Design review of a minibinder against a Phytophthora polyprotein

The target was a polyprotein from Phytophthora, possibly a single domain of it, with this sequence: MTDTEEQLRLAAQEFMTKNKSDIIKLDVSTYSGEGEGRLHLNRWFCEVEIAVEARQISTELARTRFVLSKEEKKAKEWALTKLVADESCFPTVQSMKADLRLEFEPP

The starting design was an 86-residue minibinder: SPESEEEFEEALVKDEKEYLKELIHELIEAIAEAAKKNDENVEIVRQASRITRLAAKIVANENMTPEELRSASEILEEVLQVLRAQ

Structure prediction before any mutation:
Amino acid sequence: MTDTEEQLRLAAQEFMTKNKSDIIKLDVSTYSGEGEGRLHLNRWFCEVEIAVEARQISTELARTRFVLSKEEKKAKEWALTKLVADESCFPTVQSMKADLRLEFEPP
Amino acid sequence: SPESEEEFEEALVKDEKEYLKELIHELIEAIAEAAKKNDENVEIVRQASRITRLAAKIVANENMTPEELRSASEILEEVLQVLRAQ
Repeated sequence: MTDTEEQLRLAAQEFMTKNKSDIIKLDVSTYSGEGEGRLHLNRWFCEVEIAVEARQISTELARTRFVLSKEEKKAKEWALTKLVADESCFPTVQSMKADLRLEFEPP
Repeated sequence: SPESEEEFEEALVKDEKEYLKELIHELIEAIAEAAKKNDENVEIVRQASRITRLAAKIVANENMTPEELRSASEILEEVLQVLRAQ
């Protein structure tokens, strides 16, 4: 569906150009749960929370999926494994953060 | 391993489609709010409605990769931010 994707991209560019607000372009780093990056969990939570608020994502379903969209490698594999076992395993961002701390936060 | 790579791919596609669907719902709400808030929002409402329809076509396509779905979601995140700032 390359044509529809291109149409979406172009329509969005036009929308942004015509309706200029200062878009908060806070790039959220991905969290891998590996190596030295493992130590950045709390910093990453701060980045995610700021981005969720800035983008005005309001439902807990969308918020948890935004968090999941910023995971990679071991952290993504962990989250997908939990979703395969229980599709309701991440009901809120707060419960998801608690689970991430248990799995990845250094003691 | 009890989980196969195919099983993870299917779960990822399902998850990415659920996210994109939820963003579409939030965008529909934001369009309705913008239309009610200011009658002068006709053009922005028209533009956002077209974006929503294009995203719905992407959700309906059974051949989308997780990366393509993620890219569409990231576009909608930005559109939602601008629209709700109106």

All structures and binding effects described here were computed, and none was tested by experiment.

The first candidate carried Glu68Lys, and its predicted effect was neutral. In the binder's third helix, Glu68 had rested against target Glu5, bringing like charges together. Lysine kept the contact and removed the repulsion, while binder Glu78 picked up target Met16. The charge mismatch apparently cost little, and the starting design remained the baseline.

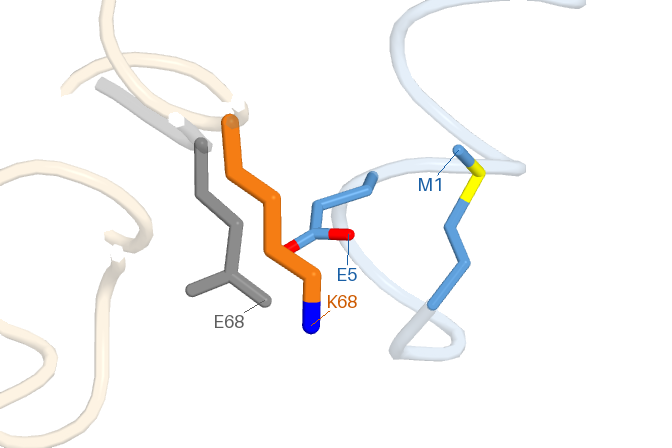
Glu68Lys is shown near target Met1 and Glu5, with the old side chain in gray, the new one in orange and the target's residues in blue. These views use one predicted model apiece and draw its polar contacts as dashes; some don't hold up in repeat predictions, and the text doesn't count them.

Leu83Val, near the end of the third helix, also left predicted binding about the same. Leucine and valine each only grazed target Phe15, so shortening the side chain probably gave up little buried surface. Binder Glu78 again reached target Met16. The mutation was not kept.

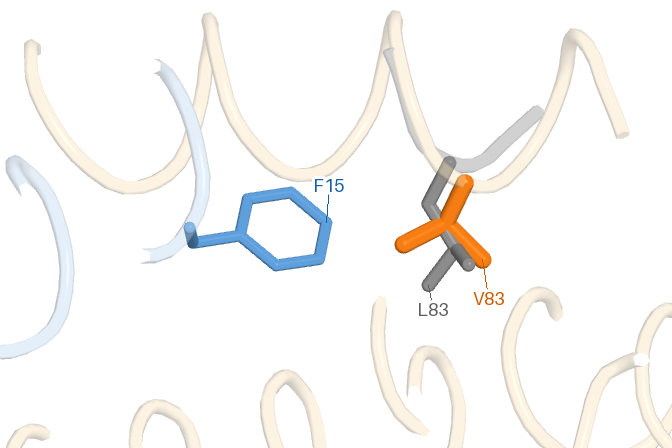
Leu83Val is shown beside target Phe15.

Tyr19Ile had a strongly negative predicted effect and was discarded. From the first helix, the tyrosine had lain against target Ala62, Arg65 and Phe66. With isoleucine, the binder could not be placed reliably on the target. A short, branched side chain probably could not cover the helical surface that the aromatic ring had spanned.

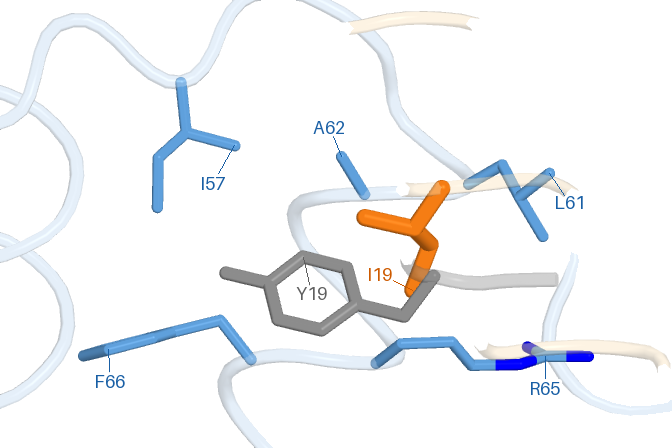
Tyr19Ile is shown with target Ile57, Leu61, Ala62, Arg65 and Phe66.

For Glu3Leu, the predicted effect was strongly positive. Glu3, in the binder's N-terminal loop, had made no lasting contact, whereas leucine settled against target Leu80, Thr81 and Val84. Binder Phe8 also gained target Lys76, binder Ala11 reached target Leu80, and binder Gln81 added packing against target Ile24. The likely benefit was that a nonpolar side chain covered a largely hydrophobic patch poorly suited to glutamate. This candidate became the baseline.

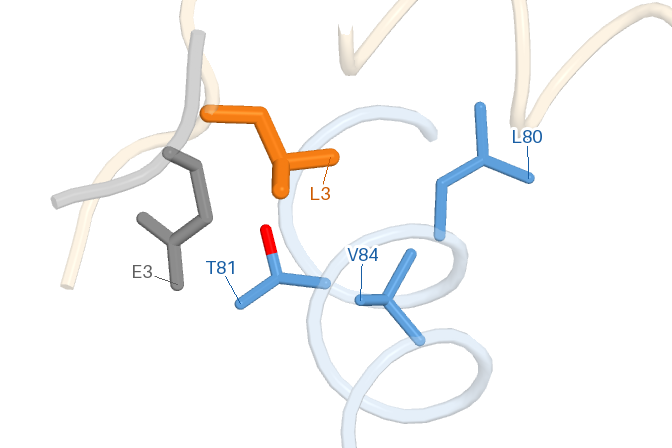
Glu3Leu is shown with target Leu80, Thr81 and Val84.

Gln81Arg, made on the Leu3 baseline, was strongly negative in the prediction and was dropped. The third-helix glutamine had touched target Ile23 and Ile24 and formed a hydrogen bond to the Ile24 backbone. The arginine candidate yielded no dependable bound arrangement. Its longer, charged side chain may have been hard to accommodate beside this target loop.

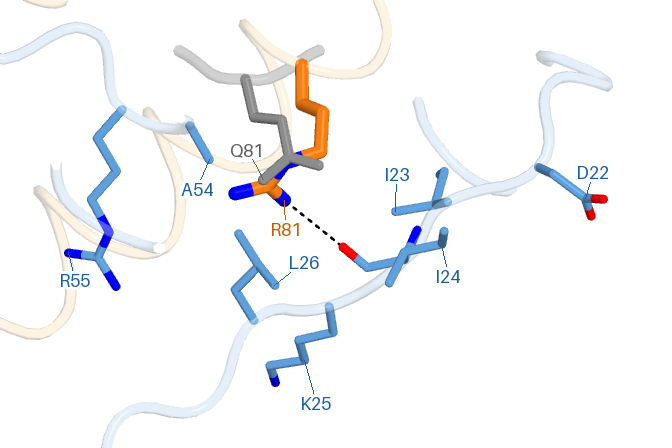
Gln81Arg is shown with target residues Asp22 through Leu26, Ala54 and Arg55.

Leu54Ile made no appreciable difference to predicted binding. Either side chain, projecting from the second helix, met target Gln7 and Leu8. Elsewhere, binder Glu43 gained a salt bridge to target Lys18 and binder Val82 reached target Ser21, while binder Ile51, Lys57 and Ile58 lost target Leu8, Thr4 and Glu5, respectively. These shifts may have offset one another, and leucine stayed.

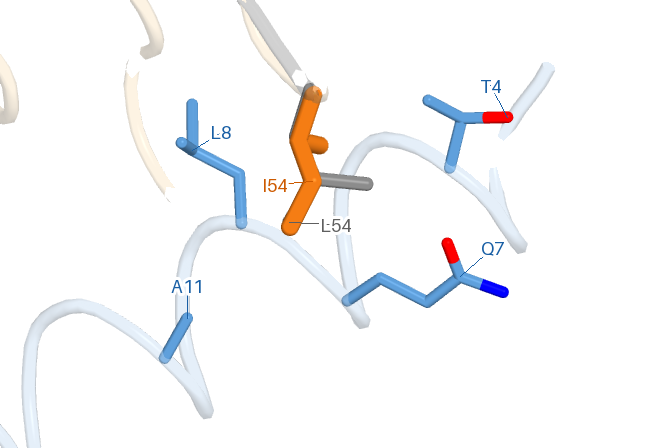
Leu54Ile is shown among target Thr4, Gln7, Leu8 and Ala11.

The predicted effect of Val79Ile was strongly negative. Valine in the third helix had fitted against target Phe15 and Met16, while isoleucine touched target Ala12 and Phe15. The other end of the interface shifted too: binder Leu3 lost target Leu80 and Thr81, and binder Phe8 lost target Lys76, although binder Asp15 and Glu16 found new partners. The extra carbon may have overfilled a snug site and displaced the binder. Valine was retained.

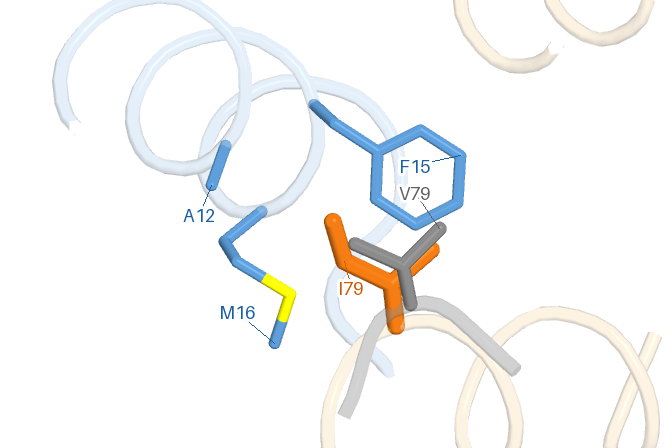
Val79Ile is shown with target Ala12, Phe15 and Met16.

Glu77Arg produced a large negative predicted effect and was set aside. This third-helix glutamate had formed a salt bridge with target Arg55 and leaned on target Phe66. After the charge reversal, the modeled binding position was too uncertain to interpret. Replacing an attraction to target Arg55 with a repulsion was the probable cause.

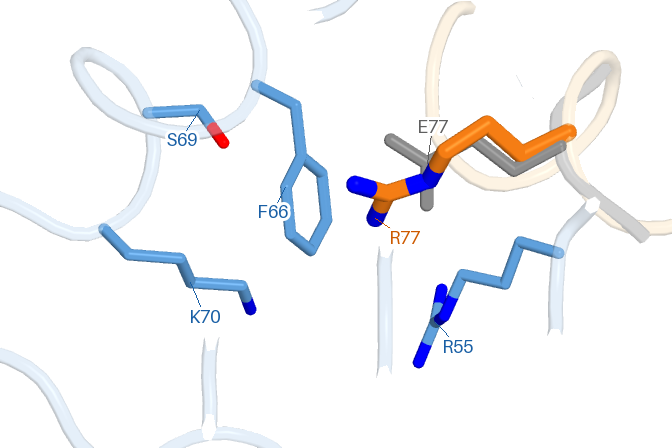
Glu77Arg is shown with target Arg55, Phe66, Ser69 and Lys70.

With Phe8Trp in the first helix, the predicted effect was strongly negative. Tryptophan touched target Lys76, Glu77 and Leu80, just as phenylalanine had, but binder Leu3 lost its contact with target Leu80. The larger ring may have crowded that leucine, although the contacts alone did not account for so large a penalty. The baseline kept phenylalanine.

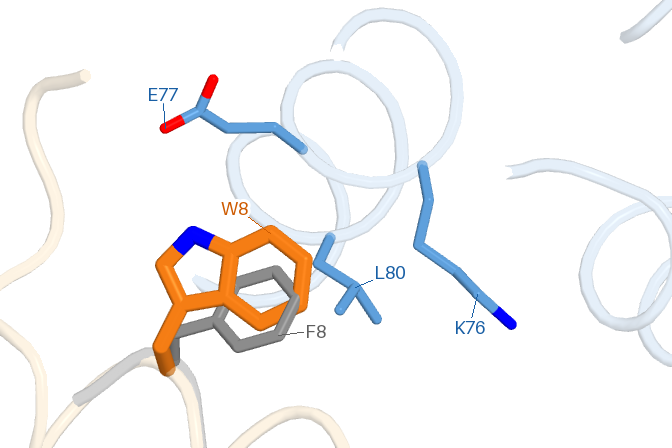
Phe8Trp is shown beside target Lys76, Glu77 and Leu80.

Glu43Phe had a negative predicted effect and was not adopted. The second-helix glutamate had only brushed target Lys18. Phenylalanine lay more fully against it, and binder Val82 gained target Ser21. The added packing did not explain the decline. Possibly an acidic group suited the lysine's surroundings better than an aromatic ring did.

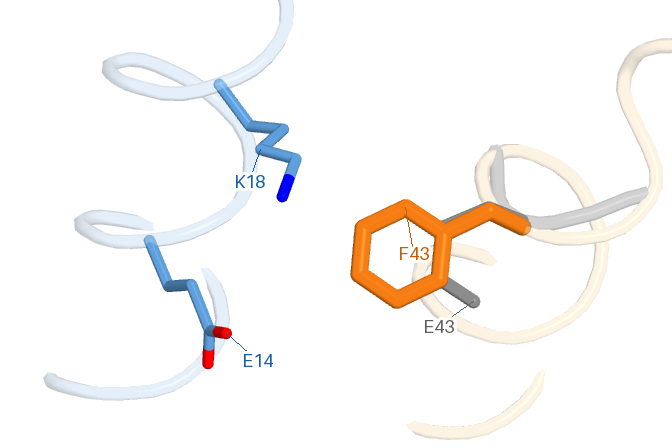
Glu43Phe is shown near target Glu14 and Lys18.

Arg84Phe came out strongly negative in the prediction. At the end of the third helix, arginine had rested on target Gln56 and donated a hydrogen bond to its backbone. No trustworthy complex emerged with phenylalanine. Its side chain could not supply that bond, which suggested that this target loop needed a polar partner. Arginine stayed.

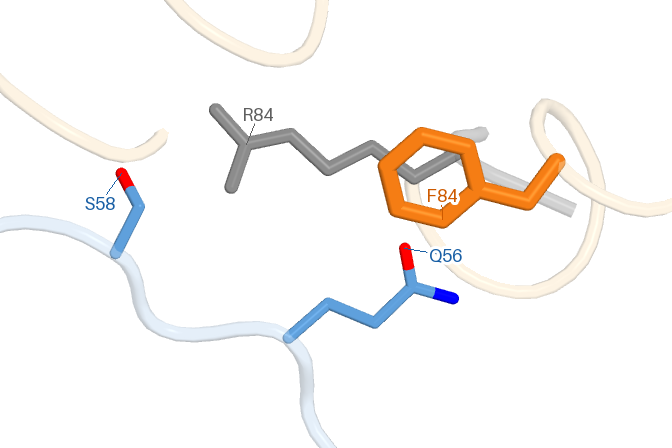
Arg84Phe is shown near target Gln56 and Ser58, with the candidate superimposed on the baseline's pose.

For Ile44Leu, the predicted effect was large and negative. Isoleucine in the second helix had contacted target Phe15 and Asn19, and leucine kept only the phenylalanine. Binder Leu3 also lost target Leu80 and Thr81, and binder Phe8 lost target Lys76, while binder Ala11 and Asp15 made new contacts around target Leu83 and Val84. Moving the side chain's branch point seemed enough to change how the binder sat, and the candidate was dropped.

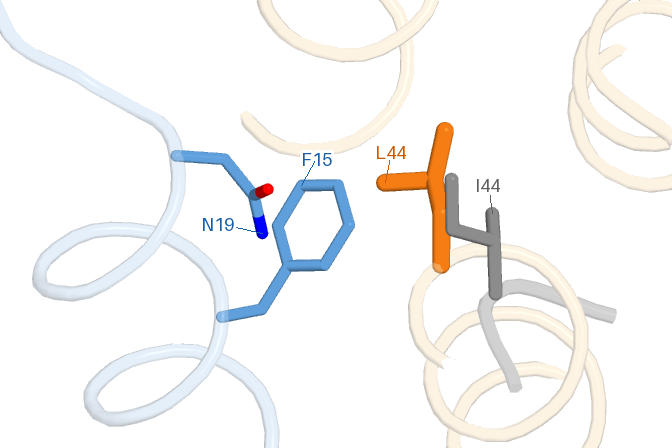
Ile44Leu is shown with target Phe15 and Asn19.

Val82Trp gave a strongly negative predicted effect and was discarded. The third-helix valine had nestled among target Phe15, Met16, Asn19 and Ile23. Tryptophan gave up target Met16 and instead touched and hydrogen-bonded to target Ser21. Binder Leu76 and Gln81 gained contacts, while binder Met64 lost target Glu5. The bulky indole probably fitted this site poorly, at a cost the new interactions could not repay.

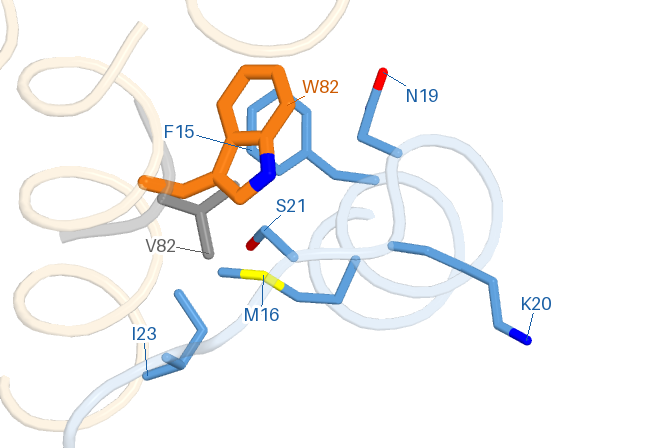
Val82Trp is shown among target Phe15, Met16, Asn19, Lys20, Ser21 and Ile23.

Asp15Phe had a positive predicted effect. In the first helix, aspartate had formed a salt bridge with target Arg65 and touched target Leu68 and Leu80. Phenylalanine gave up the bridge but spread across target Arg65, Leu68, Ser69 and Leu80. Binder Glu26, Glu78 and Leu80 gained packing, while binder Ala11, Tyr19 and Met64 lost some. The target's leucines and the nonpolar stem of its arginine plausibly favored a ring over a carboxylate. This candidate, carrying Glu3Leu/Asp15Phe, became the baseline.

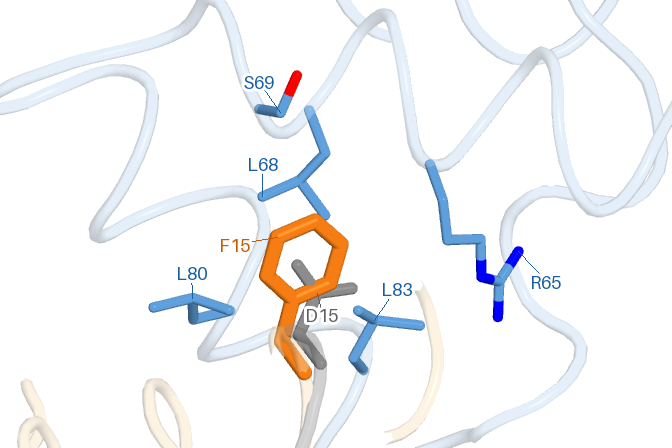
Asp15Phe is shown with target Arg65, Leu68, Ser69, Leu80 and Leu83.

Against that baseline, the predicted effect of Glu16Tyr was neutral. The first-helix glutamate had scarcely reached target Lys76, whereas tyrosine hydrogen-bonded to it. Binder Leu12 and Gln81 also gained interactions, but binder Arg70, Glu78 and Val82 lost packing. A hydrogen bond to a flexible lysine may have been worth little in competition with water. The mutation was not carried forward.

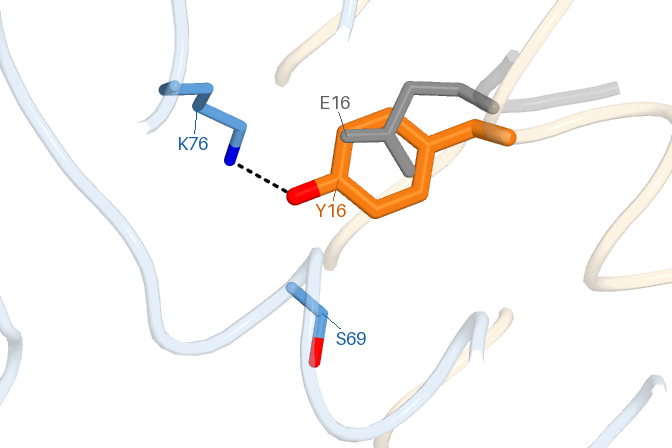
Glu16Tyr is shown near target Ser69 and Lys76.

Val82Ile left predicted binding essentially unchanged. Isoleucine preserved the valine's contacts with target Phe15, Met16 and Ile23 and exchanged target Ser21 for Asn19. Nearby, target Met16 met binder Glu78 in place of binder Val79. Taken with the tryptophan result, this suggested room for a slightly larger aliphatic group but not for a bulky indole. Valine remained in the baseline.

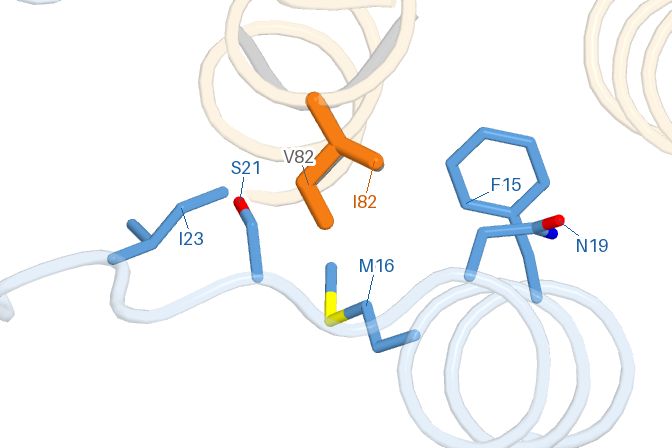
Val82Ile is shown among target Phe15, Met16, Asn19, Ser21 and Ile23.

Glu68Phe was neutral in the prediction and was not kept. Phenylalanine lay against target Glu5 without the glutamate's charge conflict. Binder Gln47 gained a hydrogen bond to target Asn19, and binder Val79 lost target Met16. Since neither lysine nor phenylalanine had changed the outcome, binder position 68 probably contributed little.

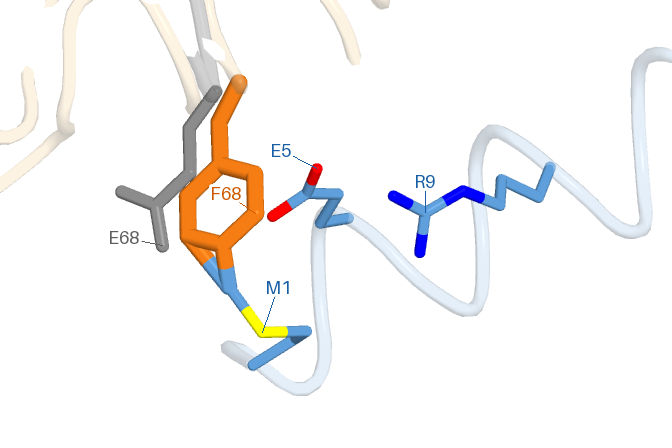
Glu68Phe is shown with target Met1, Glu5 and Arg9.

Glu77Arg, now made on the Glu3Leu/Asp15Phe baseline, again had a strongly negative predicted effect. This time the contacts could be read: arginine still touched target Phe66, but the salt bridge was gone and its positive charge sat near target Arg55 and Lys70. Binder Leu3 and Glu26 also lost packing, despite gains around target Met16 and Asn19. This supported the earlier inference of charge repulsion, and glutamate stayed.

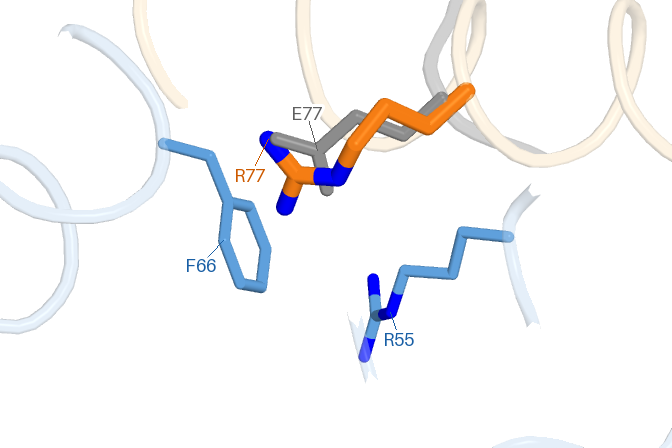
Glu77Arg is shown beside target Arg55 and Phe66.

On the same baseline, the predicted effect of Gln81Arg was negative. Here glutamine had touched target Ala54 and Arg55 and hydrogen-bonded to the latter. Arginine instead bonded to the backbone of target Asp22 and lay against target Ile24 and Arg55, while binder Val79 lost target Met16. Both attempts suggested that a shorter, neutral amide fitted this junction better, perhaps partly because target Arg55 was close. The mutation was left out.

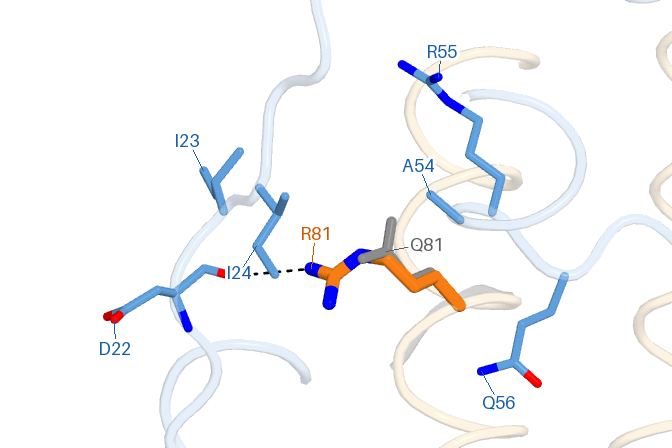
Gln81Arg is shown with target Asp22, Ile23, Ile24, Ala54, Arg55 and Gln56.

The best design overall was Glu3Leu/Asp15Phe, with a confidently modeled interface and a strongly positive predicted effect relative to the start. Its sequence was: SPLSEEEFEEALVKFEKEYLKELIHELIEAIAEAAKKNDENVEIVRQASRITRLAAKIVANENMTPEELRSASEILEEVLQVLRAQ

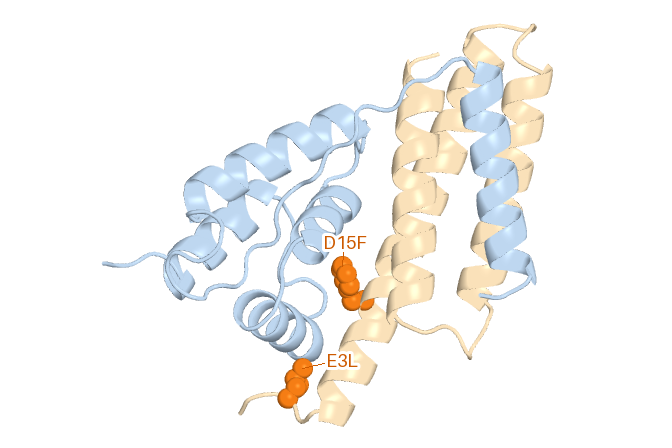
The whole final complex is shown with the target in pale blue, the binder in pale orange and the side chains introduced by Glu3Leu/Asp15Phe as orange spheres.

The predictions favored hydrophobic coverage of the target surface around Leu68 and Leu80. Leucine at binder position 3 and phenylalanine at position 15 each improved predicted binding there, while position 8 preferred phenylalanine to tryptophan. Binder position 19 favored tyrosine over isoleucine against target Arg65 and Phe66. Around target Phe15 and Met16, the preference was for compact, branched side chains of a particular shape: isoleucine at binder position 44, valine at 79, and valine or isoleucine at 82.

Near target Arg55 and Gln56, the predictions favored polar partners, namely binder Glu77 for the salt bridge, a neutral Gln81 for hydrogen bonding, and Arg84 as a donor to the target backbone. Binder Glu26 also hydrogen-bonded to target Ser58 and Thr59, and binder Ile51, Ile58 and Ile75 lined the target's first helix, but no candidate tested their importance. The substitutions tried at binder positions 16, 54, 68 and 83 made little difference.

The changes to avoid, as far as the predictions went, were arginine at binder position 77 or 81, tryptophan at 8 or 82, phenylalanine at 43 or 84, isoleucine at 19, and even the conservative Ile44Leu and Val79Ile. What they rewarded was covering available nonpolar surface on the target while leaving the snug aliphatic sites and the polar contacts around target Arg55 intact.